Side-chain edits to a minibinder for a Nocardioides acetyltransferase

The starting design was a helical minibinder of 93 residues, modelled against the [ribosomal protein bS18]-alanine N-acetyltransferase of Nocardioides. All structures and outcomes here reflect a computed view of the interface, and none was measured in a laboratory.

Target sequence: MSLRAYEASDLPALVALERDAFADDAWSADALAELVATEGRRLVVEERDGAVVGYVLTGLAGDFVDLLRIAVTPTARRGGVASRVLDAAVQAAAGDGADRMLLEVSEANTGAHAFYLRHGFAEIDRHAGYYRDGSTALVMMRELPTPERMDP

Starting design: MYREIVEEFLEGKLPQKEVKKILAGMSQEEKEEFFEVLLEVGREKPSREAAKNMVWLFAFNADFRKFLKKKYGEKGTIGFSLELFRAVVPPER

A model of the two together, with the target as the first chain:
Amino acid sequence: MSLRAYEASDLPALVALERDAFADDAWSADALAELVATEGRRLVVEERDGAVVGYVLTGLAGDFVDLLRIAVTPTARRGGVASRVLDAAVQAAAGDGADRMLLEVSEANTGAHAFYLRHGFAEIDRHAGYYRDGSTALVMMRELPTPERMDP
Amino acid sequence: MYREIVEEFLEGKLPQKEVKKILAGMSQEEKEEFFEVLLEVGREKPSREAAKNMVWLFAFNADFRKFLKKKYGEKGTIGFSLELFRAVVPPER
């Protein structure tokens, strides 16, 4: 198992993973390509036996980072992939100088909510009607570790 | 006073590096006026391109974040950022 930065050659594998993980909510090839090409975006993949089994996408937002999506292929679930890609994203965001990570999760997605709680996120707000179906988004936040500073 | 420049920026017709130079030459009062016009035009003419340019400005211009924090508070500024990102991500289903 290997964590590494996204490479453009990964795009077909990410598109396939998106379809398997999200079905009708999957991002298209064009959407993924545009998202990863945008300044301030970072995508980390986990590779297993030459196949991408999961990824995390983040976006820099000044002094904090937005956690935009974690995706894990269904056949690799319960193997710690989500935890490992999240930990990599946390370390990368801290290395980029961010002091917090934020995300939104549907109040109906109790599994994801529990997962984020286990990883040090806490709910800081709710936005009623955030999703098109009128459901509430939970806004969750965690503080990021401060990397050792060399220049002061 | 800044409407034409703001429209060009939000339409993607003015390079981000040029906007950075323009803002760098402004006083604090001028920046605040520019940002007020930016928010006004963004509300009048919402688009994915405008959202992309605002996300860039939010991420990389501390004066814009400070202006938003003054205007909306810390929590409102977080909400603004999340709303902008929602506008640049392809719509779900």

Binder helix 4 lay against target Leu60, Ala61 and Phe64 and paired with Glu34, while helix 5 met the target loop at Gly62 and Asp63. Helix 6 crossed the target strands bearing Phe64, Leu102 and Asp125, and the binder's tail reached target Trp27.

Round 1. Phe58Met replaced a helix 4 ring that rested on target Ala61 and Phe64. The variant was predicted to bind far more weakly than the starting design and was dropped. It had no reliable pose, suggesting that a flexible chain could not stand in for a flat aromatic face here.

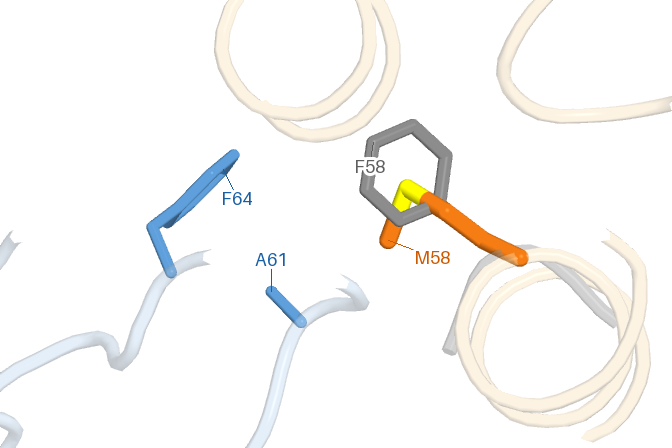
Phe58Met laid onto the earlier pose, with the old side chain gray, the new one orange, and target Ala61 and Phe64 blue. Here and below, any dashes link polar atoms that lie close in one sampled model; the text goes by what most predictions agree on, which may be fewer bonds.

Round 2. Gly79Arg added a side chain in helix 6, where glycine had only grazed target His127. The result was superior by the score and became the best design so far. Arg79 formed a salt bridge with target Asp125 and both packed against and hydrogen-bonded to His127, which probably helped at this stage.

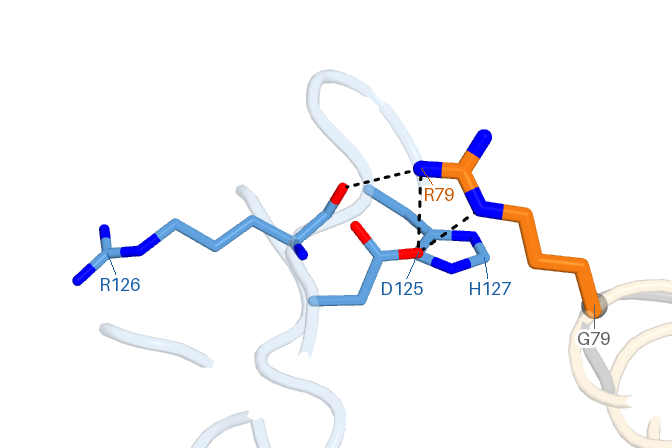
Gly79Arg with target Asp125, Arg126 and His127.

Round 3. In helix 4, Phe60Gln removed a ring lying against target Glu39 and Leu60. Predicted binding was far weaker, and Phe60 stayed. The binder could not be placed with confidence, perhaps because a polar amide covers a leucine surface poorly.

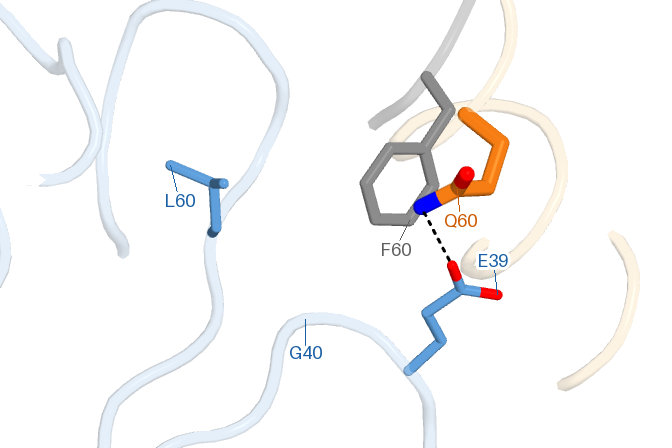
Phe60Gln with target Glu39, Gly40 and Leu60.

Round 4. Pro91Tyr changed a tail residue that brushed target Arg132. The score was essentially unchanged, so proline remained. Tyr91 found no lasting partner, although binder Pro90 gained packing against target Leu35. The added ring apparently had little to engage.

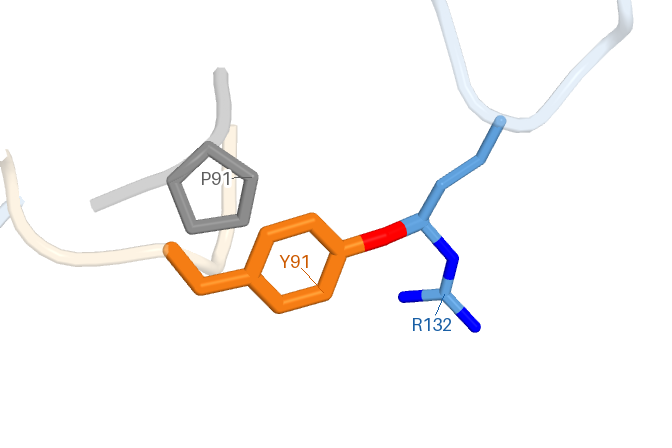
Pro91Tyr with target Arg132.

Round 5. Lys52His/Glu92Arg altered a helix 4 lysine paired with target Glu34 and a tail glutamate at the fringe of target Asp25, Arg69 and Arg132. This variant was predicted to bind more tightly, and both edits were carried forward. His52 lost the salt bridge and skimmed target Thr38, while Arg92 lightly touched target Asp25 and Tyr131. Removing a negative charge near Asp25 may have helped, but neither edit was tested alone.

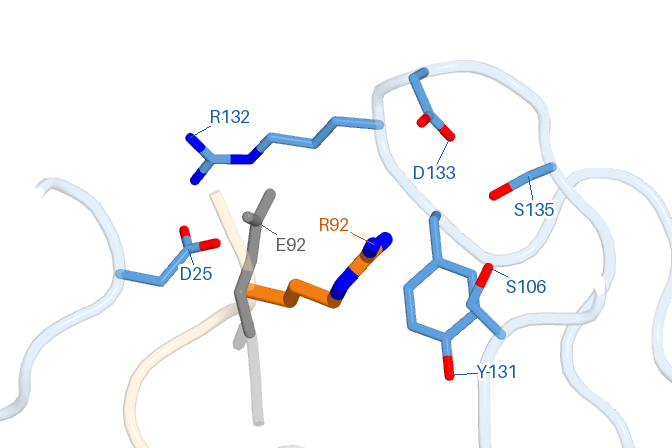
Glu92Arg with target Asp25, Tyr131, Arg132 and Asp133.

Round 6. Arg48Lys/Phe60His changed two helix 4 residues, the arginine bridging to target Glu34 and the ring covering target Glu39 and Leu60. Far inferior by the score, the pair was discarded. No dependable pose emerged. Given round 3, losing Phe60 was the likelier cause, though Lys48 may have contributed.

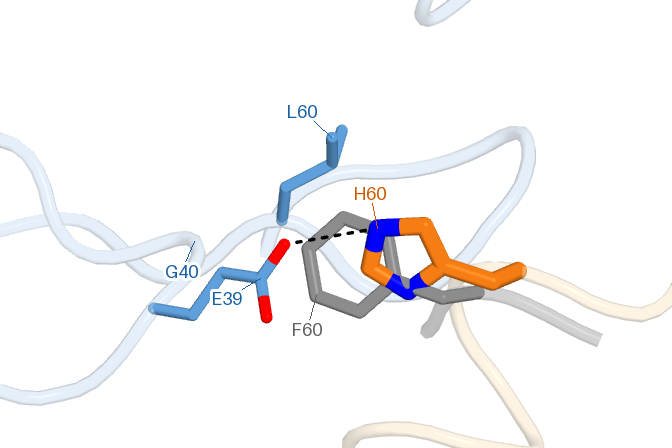
Phe60His with target Glu39, Gly40 and Leu60.

Round 7. Ile78Met lengthened a helix 6 side chain seated on target Phe64 and Leu102. The design was predicted to bind more weakly, and Ile78 was retained. Met78 kept both partners and also reached target Ile124 and Met141, so the contacts did not explain the decline.

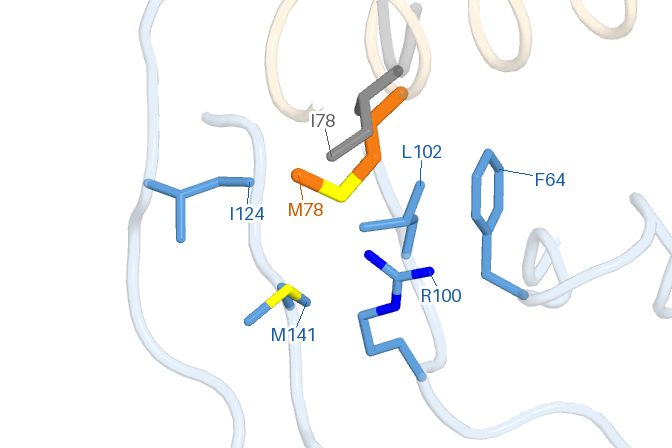
Ile78Met with target Phe64, Leu102, Ile124 and Met141.

Round 8. Lys75Ala/Val88Ala trimmed two helix 6 residues. The lysine had packed and formed a salt bridge with target Asp125, and the valine had just reached target Leu35 and Arg41. The variant was far inferior by the score and was set aside. Neither alanine held a steady contact, and binder Ile78 and Ser81 lost their packing against target Phe64. The helix may have shifted, but the effects of the two edits could not be separated.

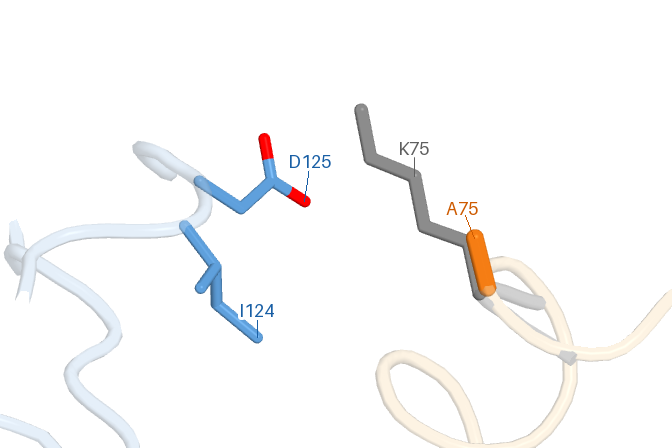
Lys75Ala with target Ile124 and Asp125.

Round 9. Ser81Tyr enlarged a helix 6 residue that touched target Phe64 and hydrogen-bonded to Asp66. Tighter binding was predicted, making this the best design so far. Tyr81 kept the hydrogen bond and spread over target Ala61, Phe64, Asp66 and Leu102, while binder Arg65 gained a salt bridge to target Asp63. Tyrosine probably suited the site by covering nonpolar surface while still offering a hydroxyl.

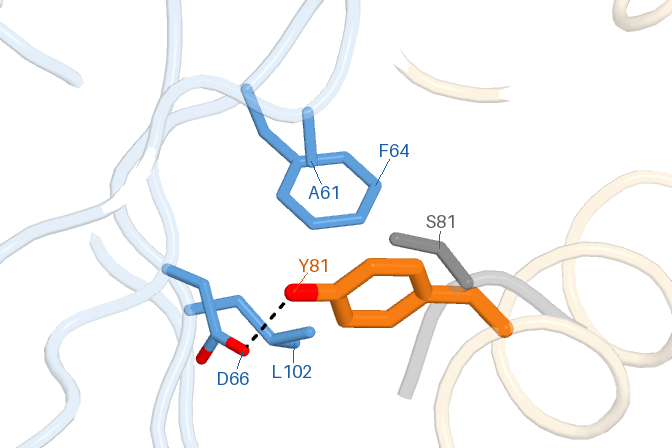
Ser81Tyr with target Ala61, Phe64, Asp66 and Leu102.

Round 10. One helical turn along, Phe85Met replaced a ring that leaned on target Leu68. The edit proved superior by the score and was kept. Met85 only skirted target Arg41, Asp66 and Leu68, but binder Leu82 gained packing against target Leu102, and binder Pro90 and Pro91 engaged target Trp27. Shedding the bulky ring may have let these neighbours settle.

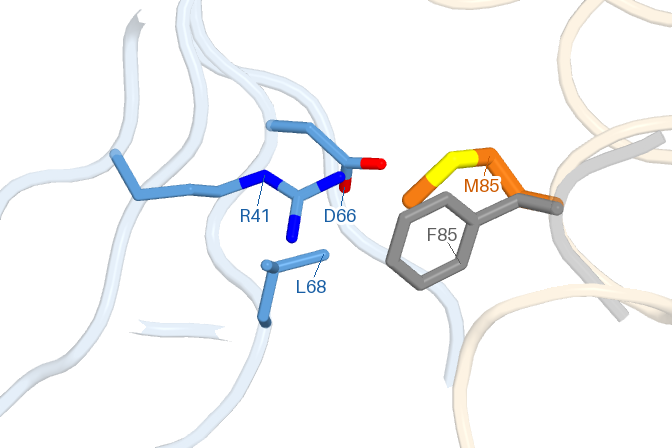
Phe85Met with target Arg41, Asp66 and Leu68.

Round 11. His52Ser shortened the helix 4 residue that skimmed target Thr38. Predicted binding hardly moved, and histidine stayed. Ser52 made no stable contact, consistent with a position at the edge of the interface.

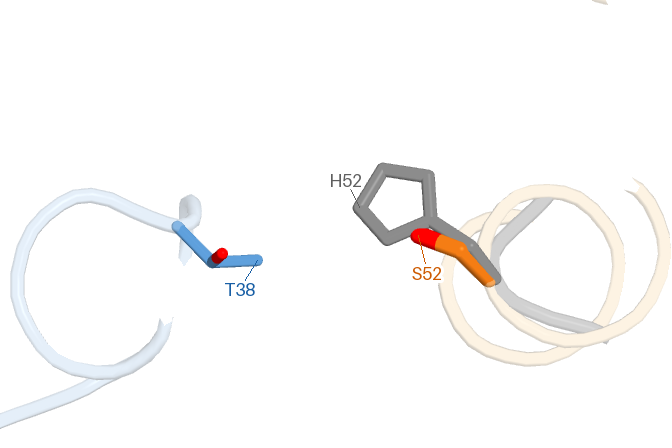
His52Ser with target Thr38.

Round 12. Arg79Gly restored the original glycine in place of the arginine paired with target Asp125. The variant scored about level with the best design so far, which kept Arg79. Gly79 had no persistent contact, so the arginine's earlier benefit seemed to depend on context, perhaps fading once other edits supported helix 6.

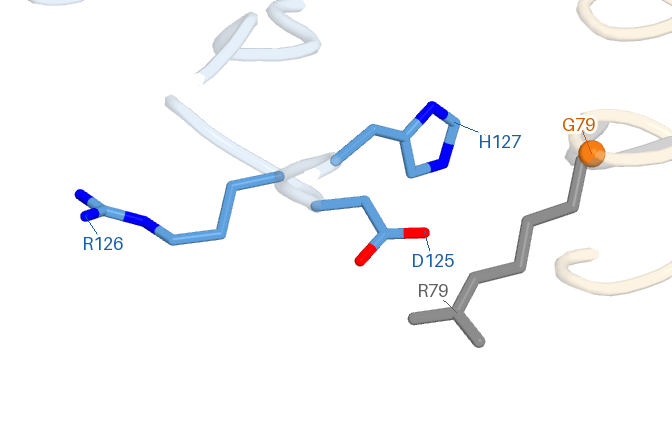
Arg79Gly with target Asp125, Arg126 and His127.

Round 13. Phe58Tyr added a hydroxyl to the binder ring on target Ala61 and Phe64. It made no real difference to predicted binding and was not adopted. Tyr58 held the same partners. Set beside round 1, this suggested that the aromatic ring was what mattered.

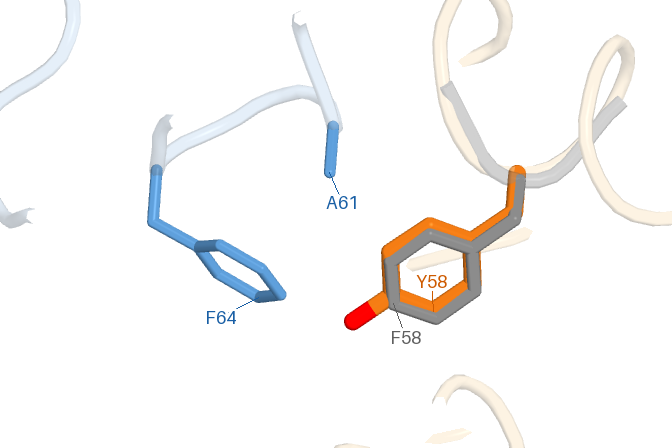
Phe58Tyr with target Ala61 and Phe64.

Round 14. Lys75Phe replaced a helix 6 lysine that by then only packed against target Asp125. The score held steady, and lysine remained. Phe75 rested on target Ile124 instead, implying that positive charge was dispensable here when another large side chain supplied packing.

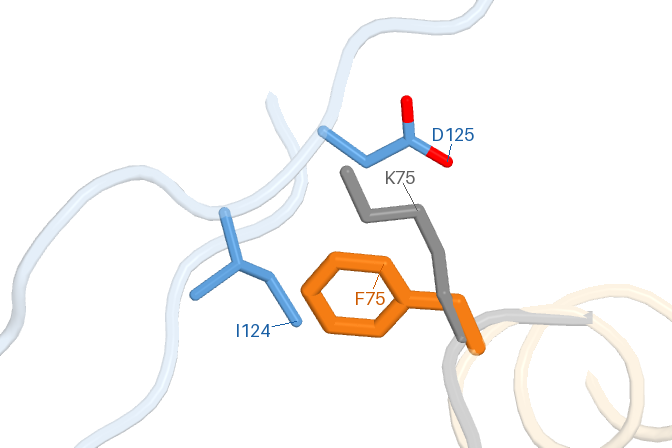
Lys75Phe with target Ile124 and Asp125.

Round 15. Met85Ala/Arg86Lys changed a helix 6 methionine loosely touching target Arg41, Asp66 and Leu68, and an arginine lying against target Tyr130. Binding was predicted to be much the same, and neither edit was kept. Ala85 made no steady contact, while Lys86 stayed on Tyr130. Position 85 apparently needed little bulk, and lysine seemed able to pack much as arginine had.

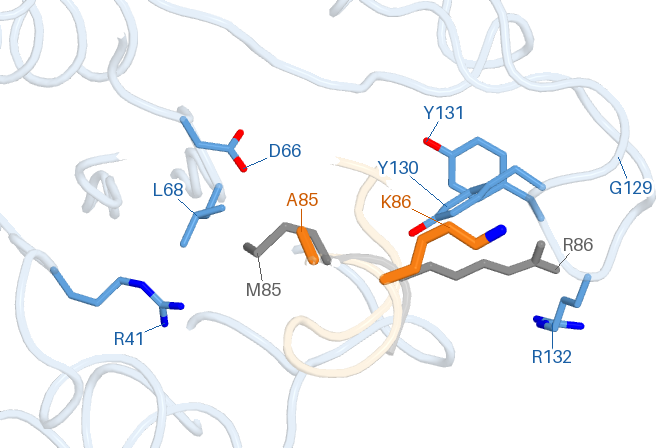
Met85Ala/Arg86Lys with target Arg41, Asp66, Leu68 and Tyr130.

Round 16. Ile78Tyr put a ring where the binder's isoleucine met target Leu102. The variant was inferior by the score and was dropped. Tyr78 packed against target Phe64, Leu102 and Val139 and hydrogen-bonded to Glu104, but binder Glu74 lost its salt bridge to target Arg100. Like methionine, tyrosine may have fitted less well than compact isoleucine despite its wider reach.

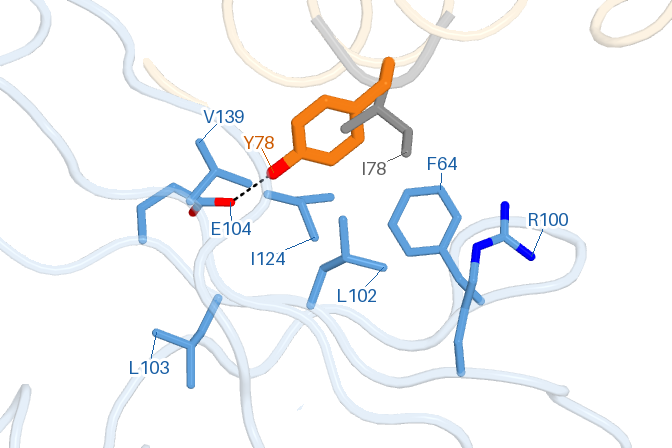
Ile78Tyr with target Phe64, Arg100, Leu102, Glu104 and Val139.

The best design overall came from round 10. It carried Lys52His/Gly79Arg/Ser81Tyr/Phe85Met/Glu92Arg, had a confidently modelled interface, and was predicted to bind far more tightly than the start.

Final design: MYREIVEEFLEGKLPQKEVKKILAGMSQEEKEEFFEVLLEVGREKPSREAAHNMVWLFAFNADFRKFLKKKYGEKGTIRFYLELMRAVVPPRR

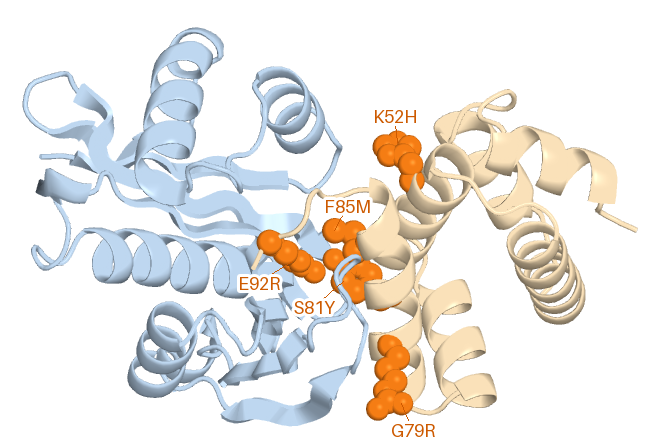
The final complex, with the target pale blue, the binder pale orange and the side chains that differ from the start as orange spheres.

Against this target, the predictions favored aromatic side chains around target Leu60, Ala61 and Phe64: phenylalanine or tyrosine at binder position 58, phenylalanine at 60, and tyrosine at 81, which also hydrogen-bonded to target Asp66. Elsewhere on binder helix 6, they preferred compact isoleucine at 78 against target Leu102, and something smaller than phenylalanine at 85.

Around this core, the favored design met acidic residues with basic ones. Binder Arg48 paired with target Glu34, binder Arg65 and Lys69 with target Asp63, and binder Arg92, in the final model, with target Asp66 and Glu104. Binder positions 52, 79 and 91 tolerated change, and 75 accepted phenylalanine. The predictions argued against methionine at 58, polar replacements at 60, longer or bulkier residues at 78, and trimming 75 and 88 together to alanine.